Mutating a minibinder against a Pseudomonas response regulatory protein

The target is a response regulatory domain-containing protein from Pseudomonas, and the sequence here may be just one domain of it. The binder is a 63-residue helical miniprotein.

Target sequence: MKLDIEGLSLSGKTVVVVEDDPTLQTLLVEILIELGAACDAFDNAEDALIHLMGLKSDCSLIVVDHGVPGSIKGMEFISMAHERWPGLPAILTSGYQLDASQVTPPVTYLFKPWSIDELAEAINQALSSASVPRVLPASSDHNAR

Starting binder: QSFEEVFRELRREFEEELRGFPGEQAEEYMEDFIFLARVGEKEALRSLYESLVRRVKREAAAQ

Computed backbone of the complex, before any changes:
Amino acid sequence: MKLDIEGLSLSGKTVVVVEDDPTLQTLLVEILIELGAACDAFDNAEDALIHLMGLKSDCSLIVVDHGVPGSIKGMEFISMAHERWPGLPAILTSGYQLDASQVTPPVTYLFKPWSIDELAEAINQALSSASVPRVLPASSDHNAR
Amino acid sequence: QSFEEVFRELRREFEEELRGFPGEQAEEYMEDFIFLARVGEKEALRSLYESLVRRVKREAAAQ
């Protein structure tokens, strides 16, 4: 079955996924592969960061669950990655609603459970902000409407 | 135990881990460790170090 999200293709892009729920990880990877991505998935932030450091080609997008286990949480992982790759598109997923003060730009927020349309919009938002050092999440509602 | 003490301890351990590697490869791995020390906090540095060592051993075994 082909996923048909008009105007969205990840062909030629590498995406790193950090998600400890194996069912959700598999679903996310399958969607990203249908969009054309090469996908590398991890259940912890440490292994994902070490993997990013070893990549020969650029990573195009990281999709990271905030609540992953271990010493490094999803937001901390994104901050560490941005020290070496400050423009790296990043999506932070969470089962908890986070206000905008908890989300550090440039990060696109995606609240669980998400639909395929919501994931696609988050991917579009993250990729369109790739060259900007600082992005506030458009879907976060704090006082900046 | 200070961050500097943790860093020196782990660096010393890592240098021993790398003794069997070609110099260029050992330098690349050491640069990875230095980056992790720059971005990590004391307790995060240990977990990052353990993950790096697992990668190094995995790559050595794949030869």
């Amino acid at each position: 079955m082909k996923l048909d999200i008009e105007g969205l293709s990840l062909s030629g892009k590498t995406v790193v996924v950090v998600e400890d729920d194996p069912t959700l990880q598999t679903l996310l990877v399958e969607i990203l592969i249908e969009l054309g991505a090469a996908c590398d998935a991890f259940d912890n932030a440490e292994d994902a960061l070490i993997h990013l450091m070893g990549l020969k080609s650029d990573c195009s997008l990281i999709v990271v669950d905030h609540g992953v286990p271990g010493s490094i949480k999803g937001m901390e992982f994104i901050s560490m990655a941005h020290e070496r790759w400050p423009g790296l598109p990043a999506i932070l997923t969470s089962g908890y609603q986070l206000d905008a003060s908890q989300v550090t730009p440039p990060v696109t927020y995606l609240f669980k459970p998400w639909s395929i349309d919501e994931l696609a919009e988050a991917i579009n938002q993250a990729l369109s902000s790739a060259s900007v050092p600082r992005v506030l999440p458009a879907s976060s509602d704090h006082n900046a409407r | 135990q200070s961050f500097e003490e943790v860093f020196r301890e782990l660096r010393r351990e890592f240098e021993e881990e790398l003794r069997g590697f070609p110099g260029e490869q050992a330098e690349e791995y050491m640069e990875d460790f230095i980056f992790l020390a720059r971005v990590g906090e004391k307790e995060a540095l240990r977990s990052l170090y353990e993950s790096l060592v697992r990668r190094v051993k995995r790559e050595a075994a794949a030869q």

The target's site comprises helical residues Glu46, Asp47, Leu49, Ile50, Met53, Gly54, Met80, Glu83 and Arg84, plus loop residues Ser71 and Ile72. Every structure and outcome below is a computed prediction, with no affinity measurement behind it. Each step mutates the incumbent, the best binder so far, and is compared with it.

1. What does p.Gln25Glu/p.Val39Ala/p.Glu43Lys do? It leaves the score about level, so the starting binder stays. On helix 2, Ala39 only grazes target Met80 and Glu83, which valine lay against. Position 25 has no lasting contact either way, and position 43 loses a faint touch on target Ser71. Binder Leu48 leaves target Leu49, but binder Phe35 and Arg38 both reach target Glu83, perhaps offsetting the losses.

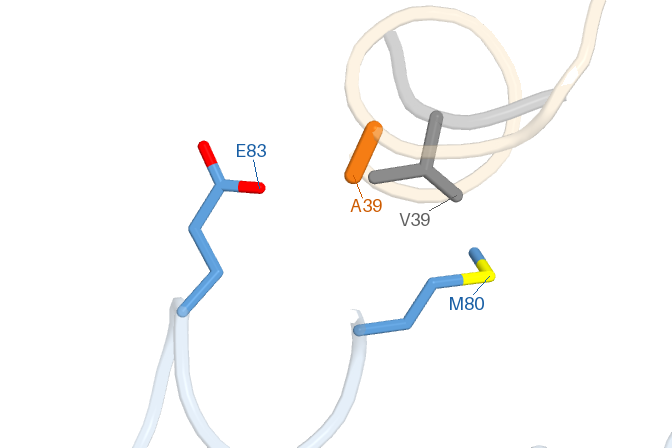
Binder p.Val39Ala by target Met80 and Glu83, with the old side chain gray, the new one orange and target residues blue. Each close-up shows one of several predicted models, with close polar atoms joined by dashes; the description keeps to bonds found in a majority of the models.

2. How does p.Leu36Tyr fare? It is predicted to destabilize the complex severely and is discarded. Leu36, on helix 2, rests on a hydrophobic patch formed by target Leu49, Ile50 and Met53. With tyrosine, no reliable binding arrangement emerges; the larger ring and its hydroxyl probably fit that patch poorly.

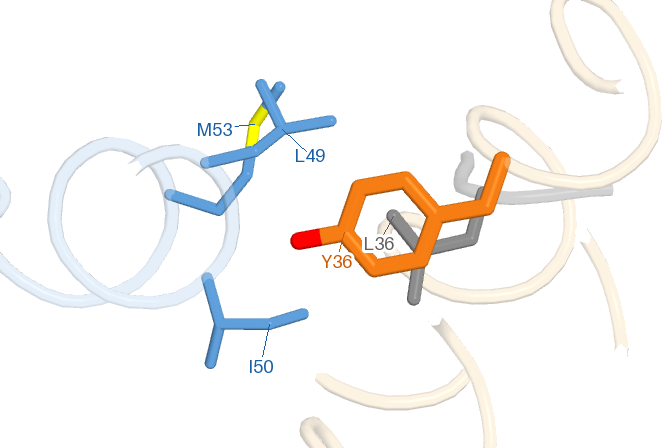
Binder p.Leu36Tyr by target Leu49, Ile50 and Met53.

3. What follows from p.Asp32Glu/p.Leu52Ala/p.Arg54Val? The variant is far less likely to bind, by the model, and is dropped. In the incumbent, Asp32 lies against target Met53, while on helix 3 Leu52 covers target Ile50 and Arg54 forms a salt bridge with target Asp47. The variant cannot be placed with confidence. Removing nonpolar surface and a charge pair together may explain this.

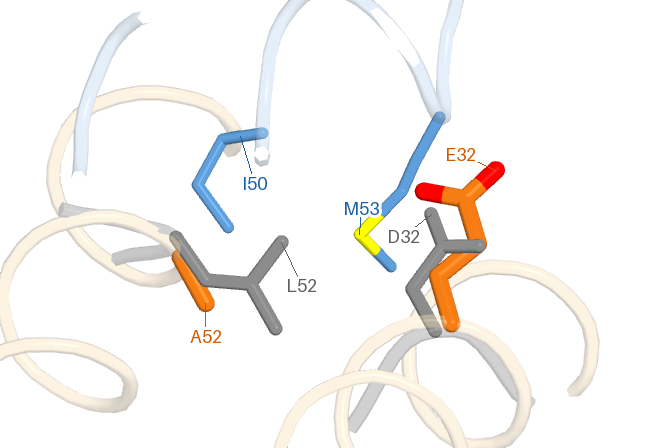
Binder p.Asp32Glu/p.Leu52Ala, overlaid on the earlier pose, with target Ile50 and Met53.

4. And p.Val39Met/p.Leu52Phe/p.Arg55Asn? This set is far inferior by the score, so the incumbent stands. It enlarges the side chains against target Met80, Glu83 and Ile50, and shortens Arg55, which lies along Ile50 and hydrogen-bonds to its backbone. The resulting pose is uncertain. Crowding or lost reach could be responsible, but no single mutation can be blamed.

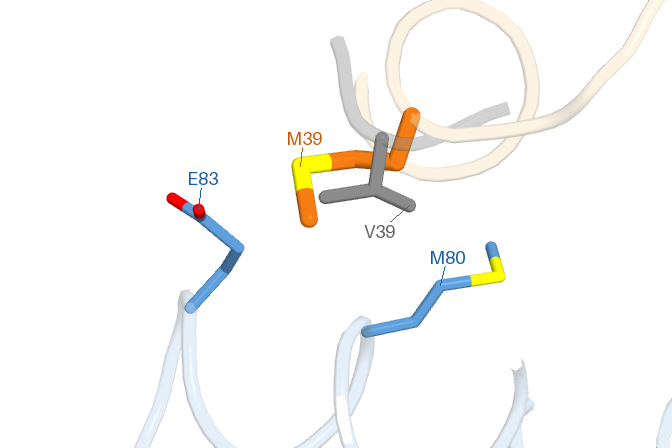
Binder p.Val39Met by target Met80 and Glu83.

5. What about p.Asp32Glu alone? It is predicted to stabilize the complex and becomes the incumbent. Glutamate leans on target Met53 as aspartate did, while binder Leu48 loses contact with target Leu49, so the contacts do not explain the gain. Glutamate's extra methylene and greater helix propensity may help. The loss in step 3 now appears to involve its other mutations.

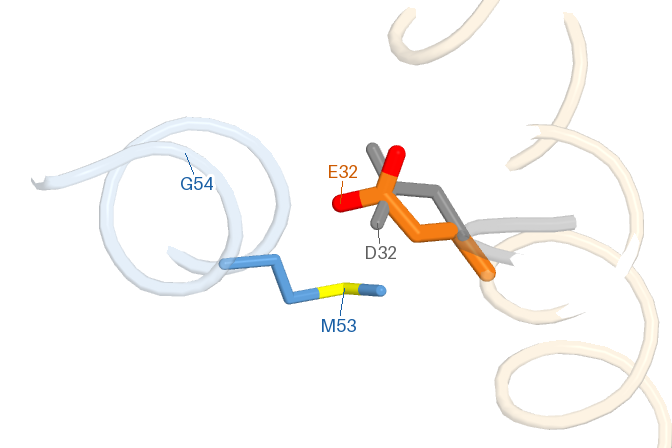
Binder p.Asp32Glu by target Met53 and Gly54.

6. Does p.Arg38Lys make a difference? By the model, this variant is more likely to bind, and it is carried forward. Arg38, on helix 2, has no lasting target contact in the incumbent, whereas lysine just brushes target Glu83. A positive charge suits that acidic neighbor, though arginine is also positive and so faint a contact is a thin explanation.

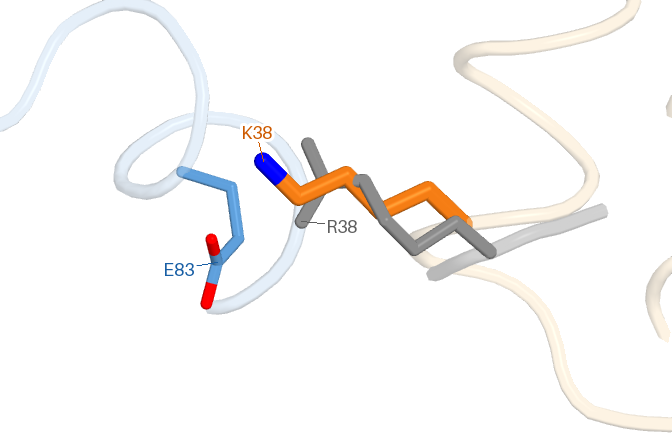
Binder p.Arg38Lys by target Glu83.

7. Where does p.Val39Ile/p.Leu52Tyr/p.Arg55Gln lead? It yields a design far inferior by the score, which is set aside. The contacts at stake are those of step 4: binder Val39 with target Met80 and Glu83, and binder Leu52 and Arg55 with target Ile50. Again no dependable pose appears. Both sets add bulk at 39 and 52 and remove Arg55, leaving the cause unresolved.

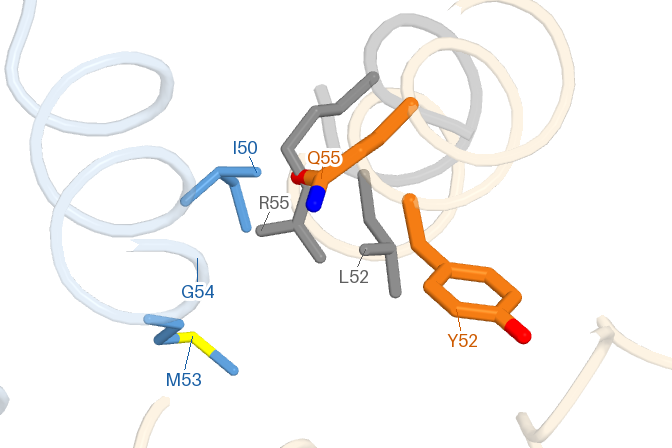
Binder p.Leu52Tyr/p.Arg55Gln, overlaid on the earlier pose, with target Ile50, Met53 and Gly54.

8. What is the effect of p.Arg54Asn? The mutation is predicted to destabilize the complex and is not kept. Arginine pairs with target Asp47, while the short, neutral asparagine holds no steady contact. Losing that salt bridge is the likely cost.

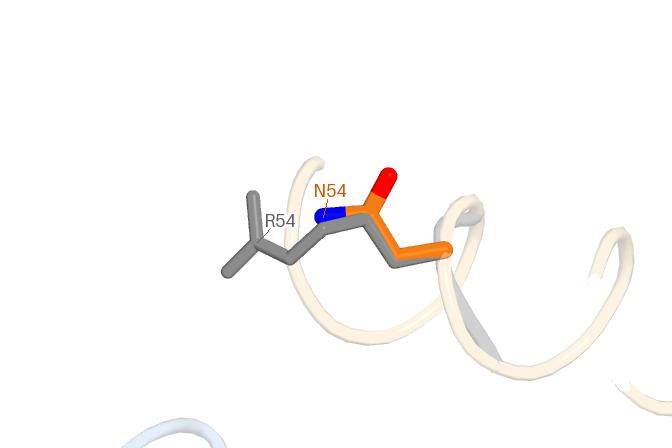
Binder p.Arg54Asn, with no target residue near enough to draw.

9. How does p.Ser51Tyr compare? It makes the binder much less likely to bind, by the model, and is rejected. Ser51, on helix 3, sits against target Glu46 and hydrogen-bonds to target Asp47. The tyrosine variant has no trustworthy pose, suggesting that a hydroxyl on a bulky ring cannot replace one held close to the backbone.

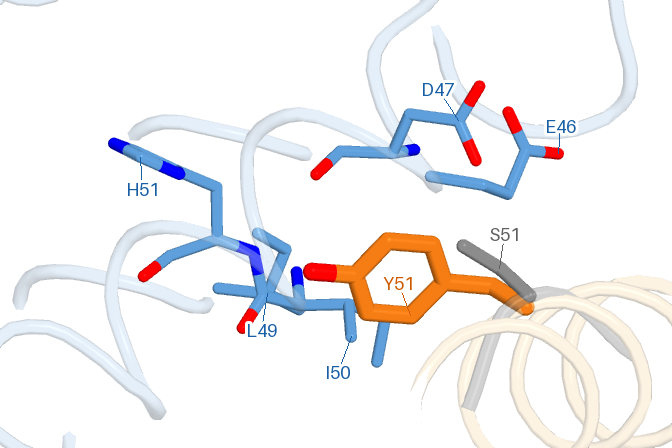
Binder p.Ser51Tyr, overlaid on the earlier pose, with target Glu46, Asp47 and Ile50.

10. What happens with p.Leu48Glu? It is predicted to destabilize the complex greatly, so leucine stays. This helix 3 residue nestles among target Glu46, Leu49 and Ile72, and with glutamate the docking becomes uncertain. A carboxylate here would probably be partly buried among nonpolar groups and repelled by Glu46.

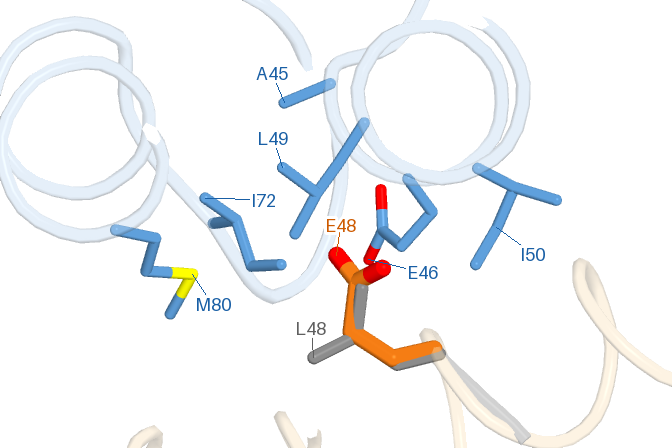
Binder p.Leu48Glu, overlaid on the earlier pose, with target Glu46, Leu49 and Ile72.

11. What does p.Glu32Leu bring? The result is far inferior by the score, and glutamate is retained. Leucine still touches target Met53, but binder Leu36 loses that residue and binder Arg55 loses its hydrogen bond to the target Ile50 backbone. A nonpolar side chain might seem a natural partner for methionine, yet this one apparently disturbs neighboring contacts.

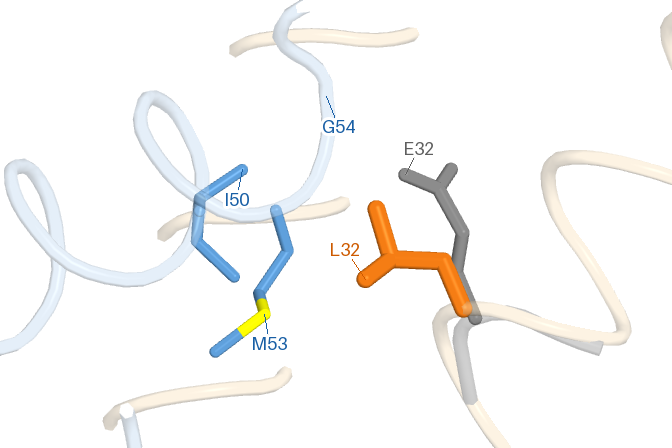
Binder p.Glu32Leu by target Ile50, Met53 and Gly54.

12. How does the complex respond to p.Ser51Met? It is predicted to be strongly destabilized, and the incumbent remains. Methionine cannot reproduce serine's hydrogen bond to target Asp47, needs more room beside target Glu46, and gives no convincing pose. Together with tyrosine, it suggests a position suited to something small and polar.

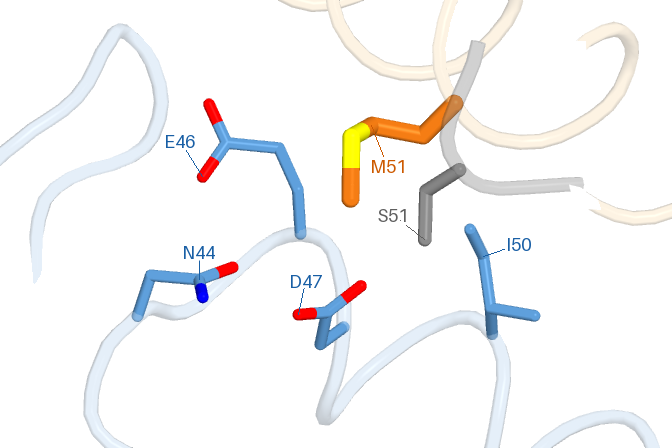
Binder p.Ser51Met by target Glu46, Asp47 and Ile50.

13. What comes of p.Glu32Tyr/p.Ser51Asp/p.Leu52Phe? By the model, the variant is far less likely to bind and goes no further. Aromatic rings replace the side chains against target Met53 and Ile50, and an acid replaces the serine facing target Glu46 and Asp47. The placement is unreliable; charge repulsion and crowding are both plausible but cannot be separated.

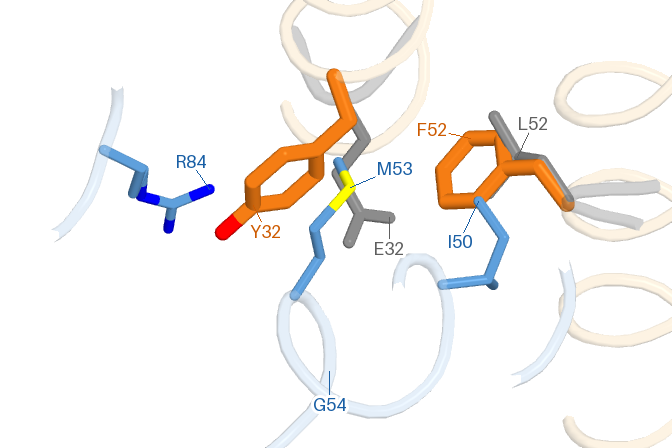
Binder p.Glu32Tyr/p.Leu52Phe, overlaid on the earlier pose, with target Ile50 and Met53.

14. What about p.Glu27Arg/p.Lys42Ala/p.Glu50Arg? This trio is superior by the score and forms the new incumbent. None of these binder positions, on helices 2 and 3, steadily contacts the target before or after. Elsewhere, binder Phe35 gains target Met80, binder Lys38 settles against target Met80 and Glu83, and binder Val39 loses Glu83. The added net positive charge may suit the acidic site, but the effect looks indirect and cannot be assigned to one mutation.

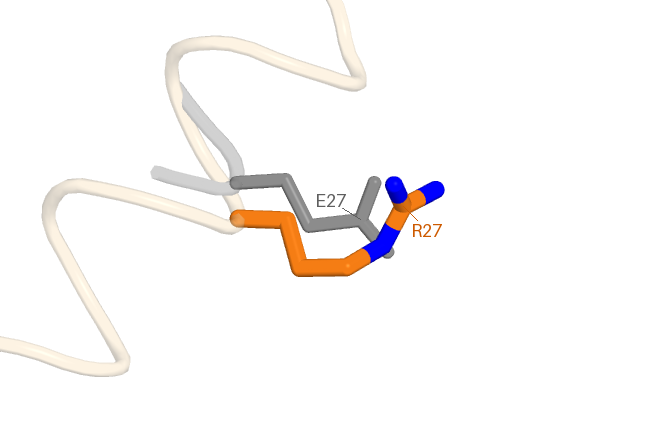
Binder p.Glu27Arg, with no target residue near enough to draw.

15. Does p.Ser47Ala shift anything? Predicted stability is essentially unchanged, and the incumbent keeps its serine. Alanine, on helix 3, still rests against target Glu46 but cannot make serine's hydrogen bond to it. That bond seems to contribute little.

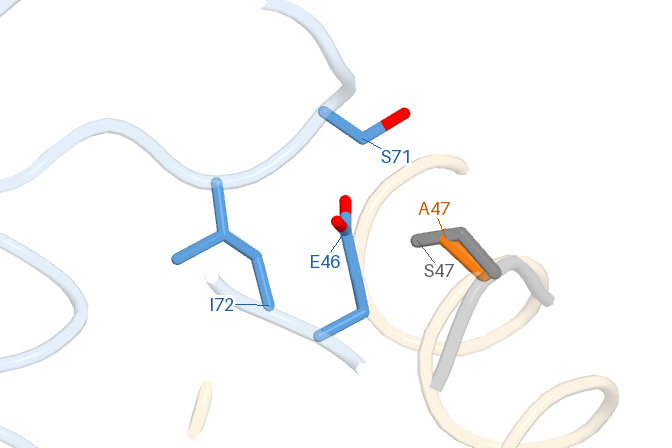
Binder p.Ser47Ala by target Glu46, Ser71 and Ile72.

16. How does p.Leu36Asn/p.Val39Ala/p.Glu41Lys turn out? It is predicted to destabilize the complex sharply and is discarded. Binder Leu36 was covering target Ile50 and Met53, and Val39 target Met80, while loop residue Glu41 had no steady contact. No credible pose remains. Since Ala39 was tolerated within step 1, the polar asparagine on a hydrophobic patch is the leading suspect, though it is not tested alone.

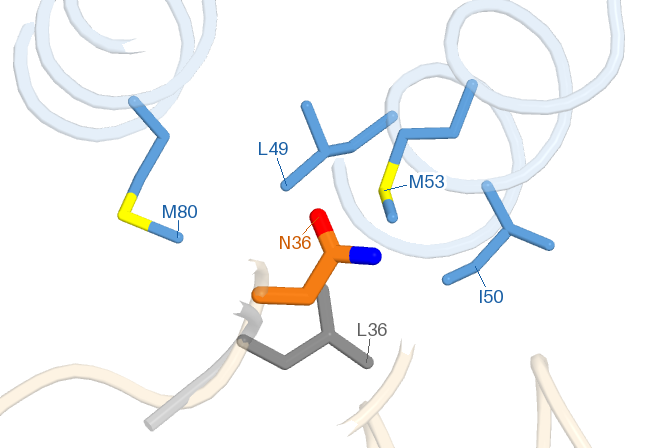
Binder p.Leu36Asn, overlaid on the earlier pose, with target Leu49, Ile50 and Met53.

17. What does p.Phe35Tyr do? The variant is far less likely to bind, by the model, so phenylalanine stays. This helix 2 ring lies among target Met53, Met80, Glu83 and Arg84. Adding just a hydroxyl leaves the pose in doubt, perhaps because that group lacks room or a hydrogen-bonding partner.

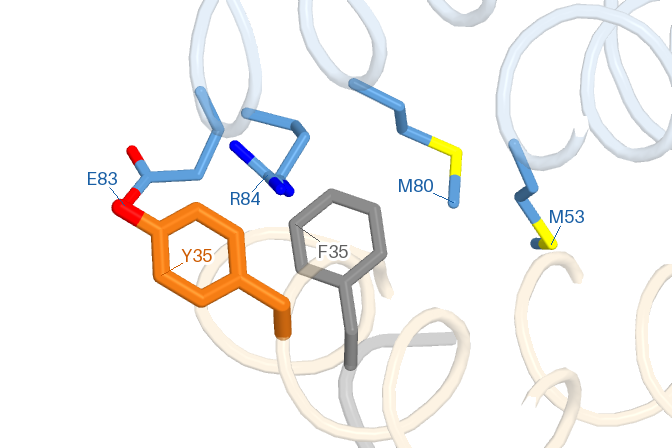
Binder p.Phe35Tyr by target Met53, Met80, Glu83 and Arg84.

The best design is the incumbent from step 14, carrying p.Glu27Arg/p.Asp32Glu/p.Arg38Lys/p.Lys42Ala/p.Glu50Arg. It is far superior to the start by the score, and its interface is predicted with confidence.

Final binder: QSFEEVFRELRREFEEELRGFPGEQAREYMEEFIFLAKVGEAEALRSLYRSLVRRVKREAAAQ

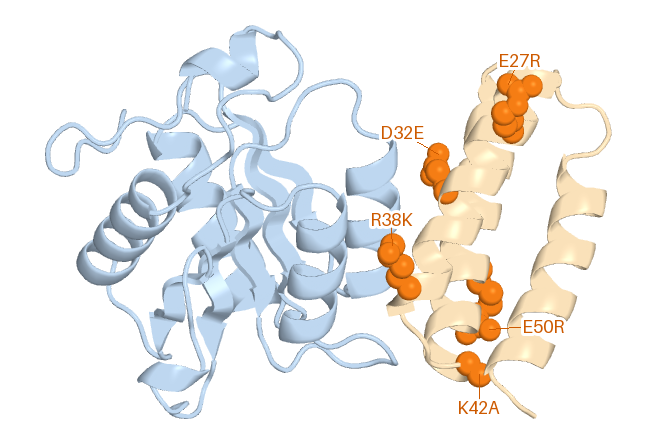
The whole final complex, with the target pale blue, the binder pale orange and side chains that differ from the start as orange spheres.

The predictions favor a binder with a closely fitted nonpolar center: Phe35 against target Met53 and Met80, Leu36 against target Ile50 and Met53, and Leu48 against target Leu49 and Ile72. Binder Leu52 and Arg55 also cover target Ile50, and Val39 meets target Met80, although these were only mutated in combinations.

Around that center, the model prefers glutamate at binder position 32, a small hydrogen-bonding serine at 51, and positive partners for the target's acids: Arg54 for Asp47 and Lys38 for Glu83. Binder position 47 accepts serine or alanine, and extra positive charge outside the contact surface may help. The predictions argue against tyrosine at binder positions 35 or 36, an acid at 48, bulk at 51, leucine at 32 and loss of the salt bridge at 54.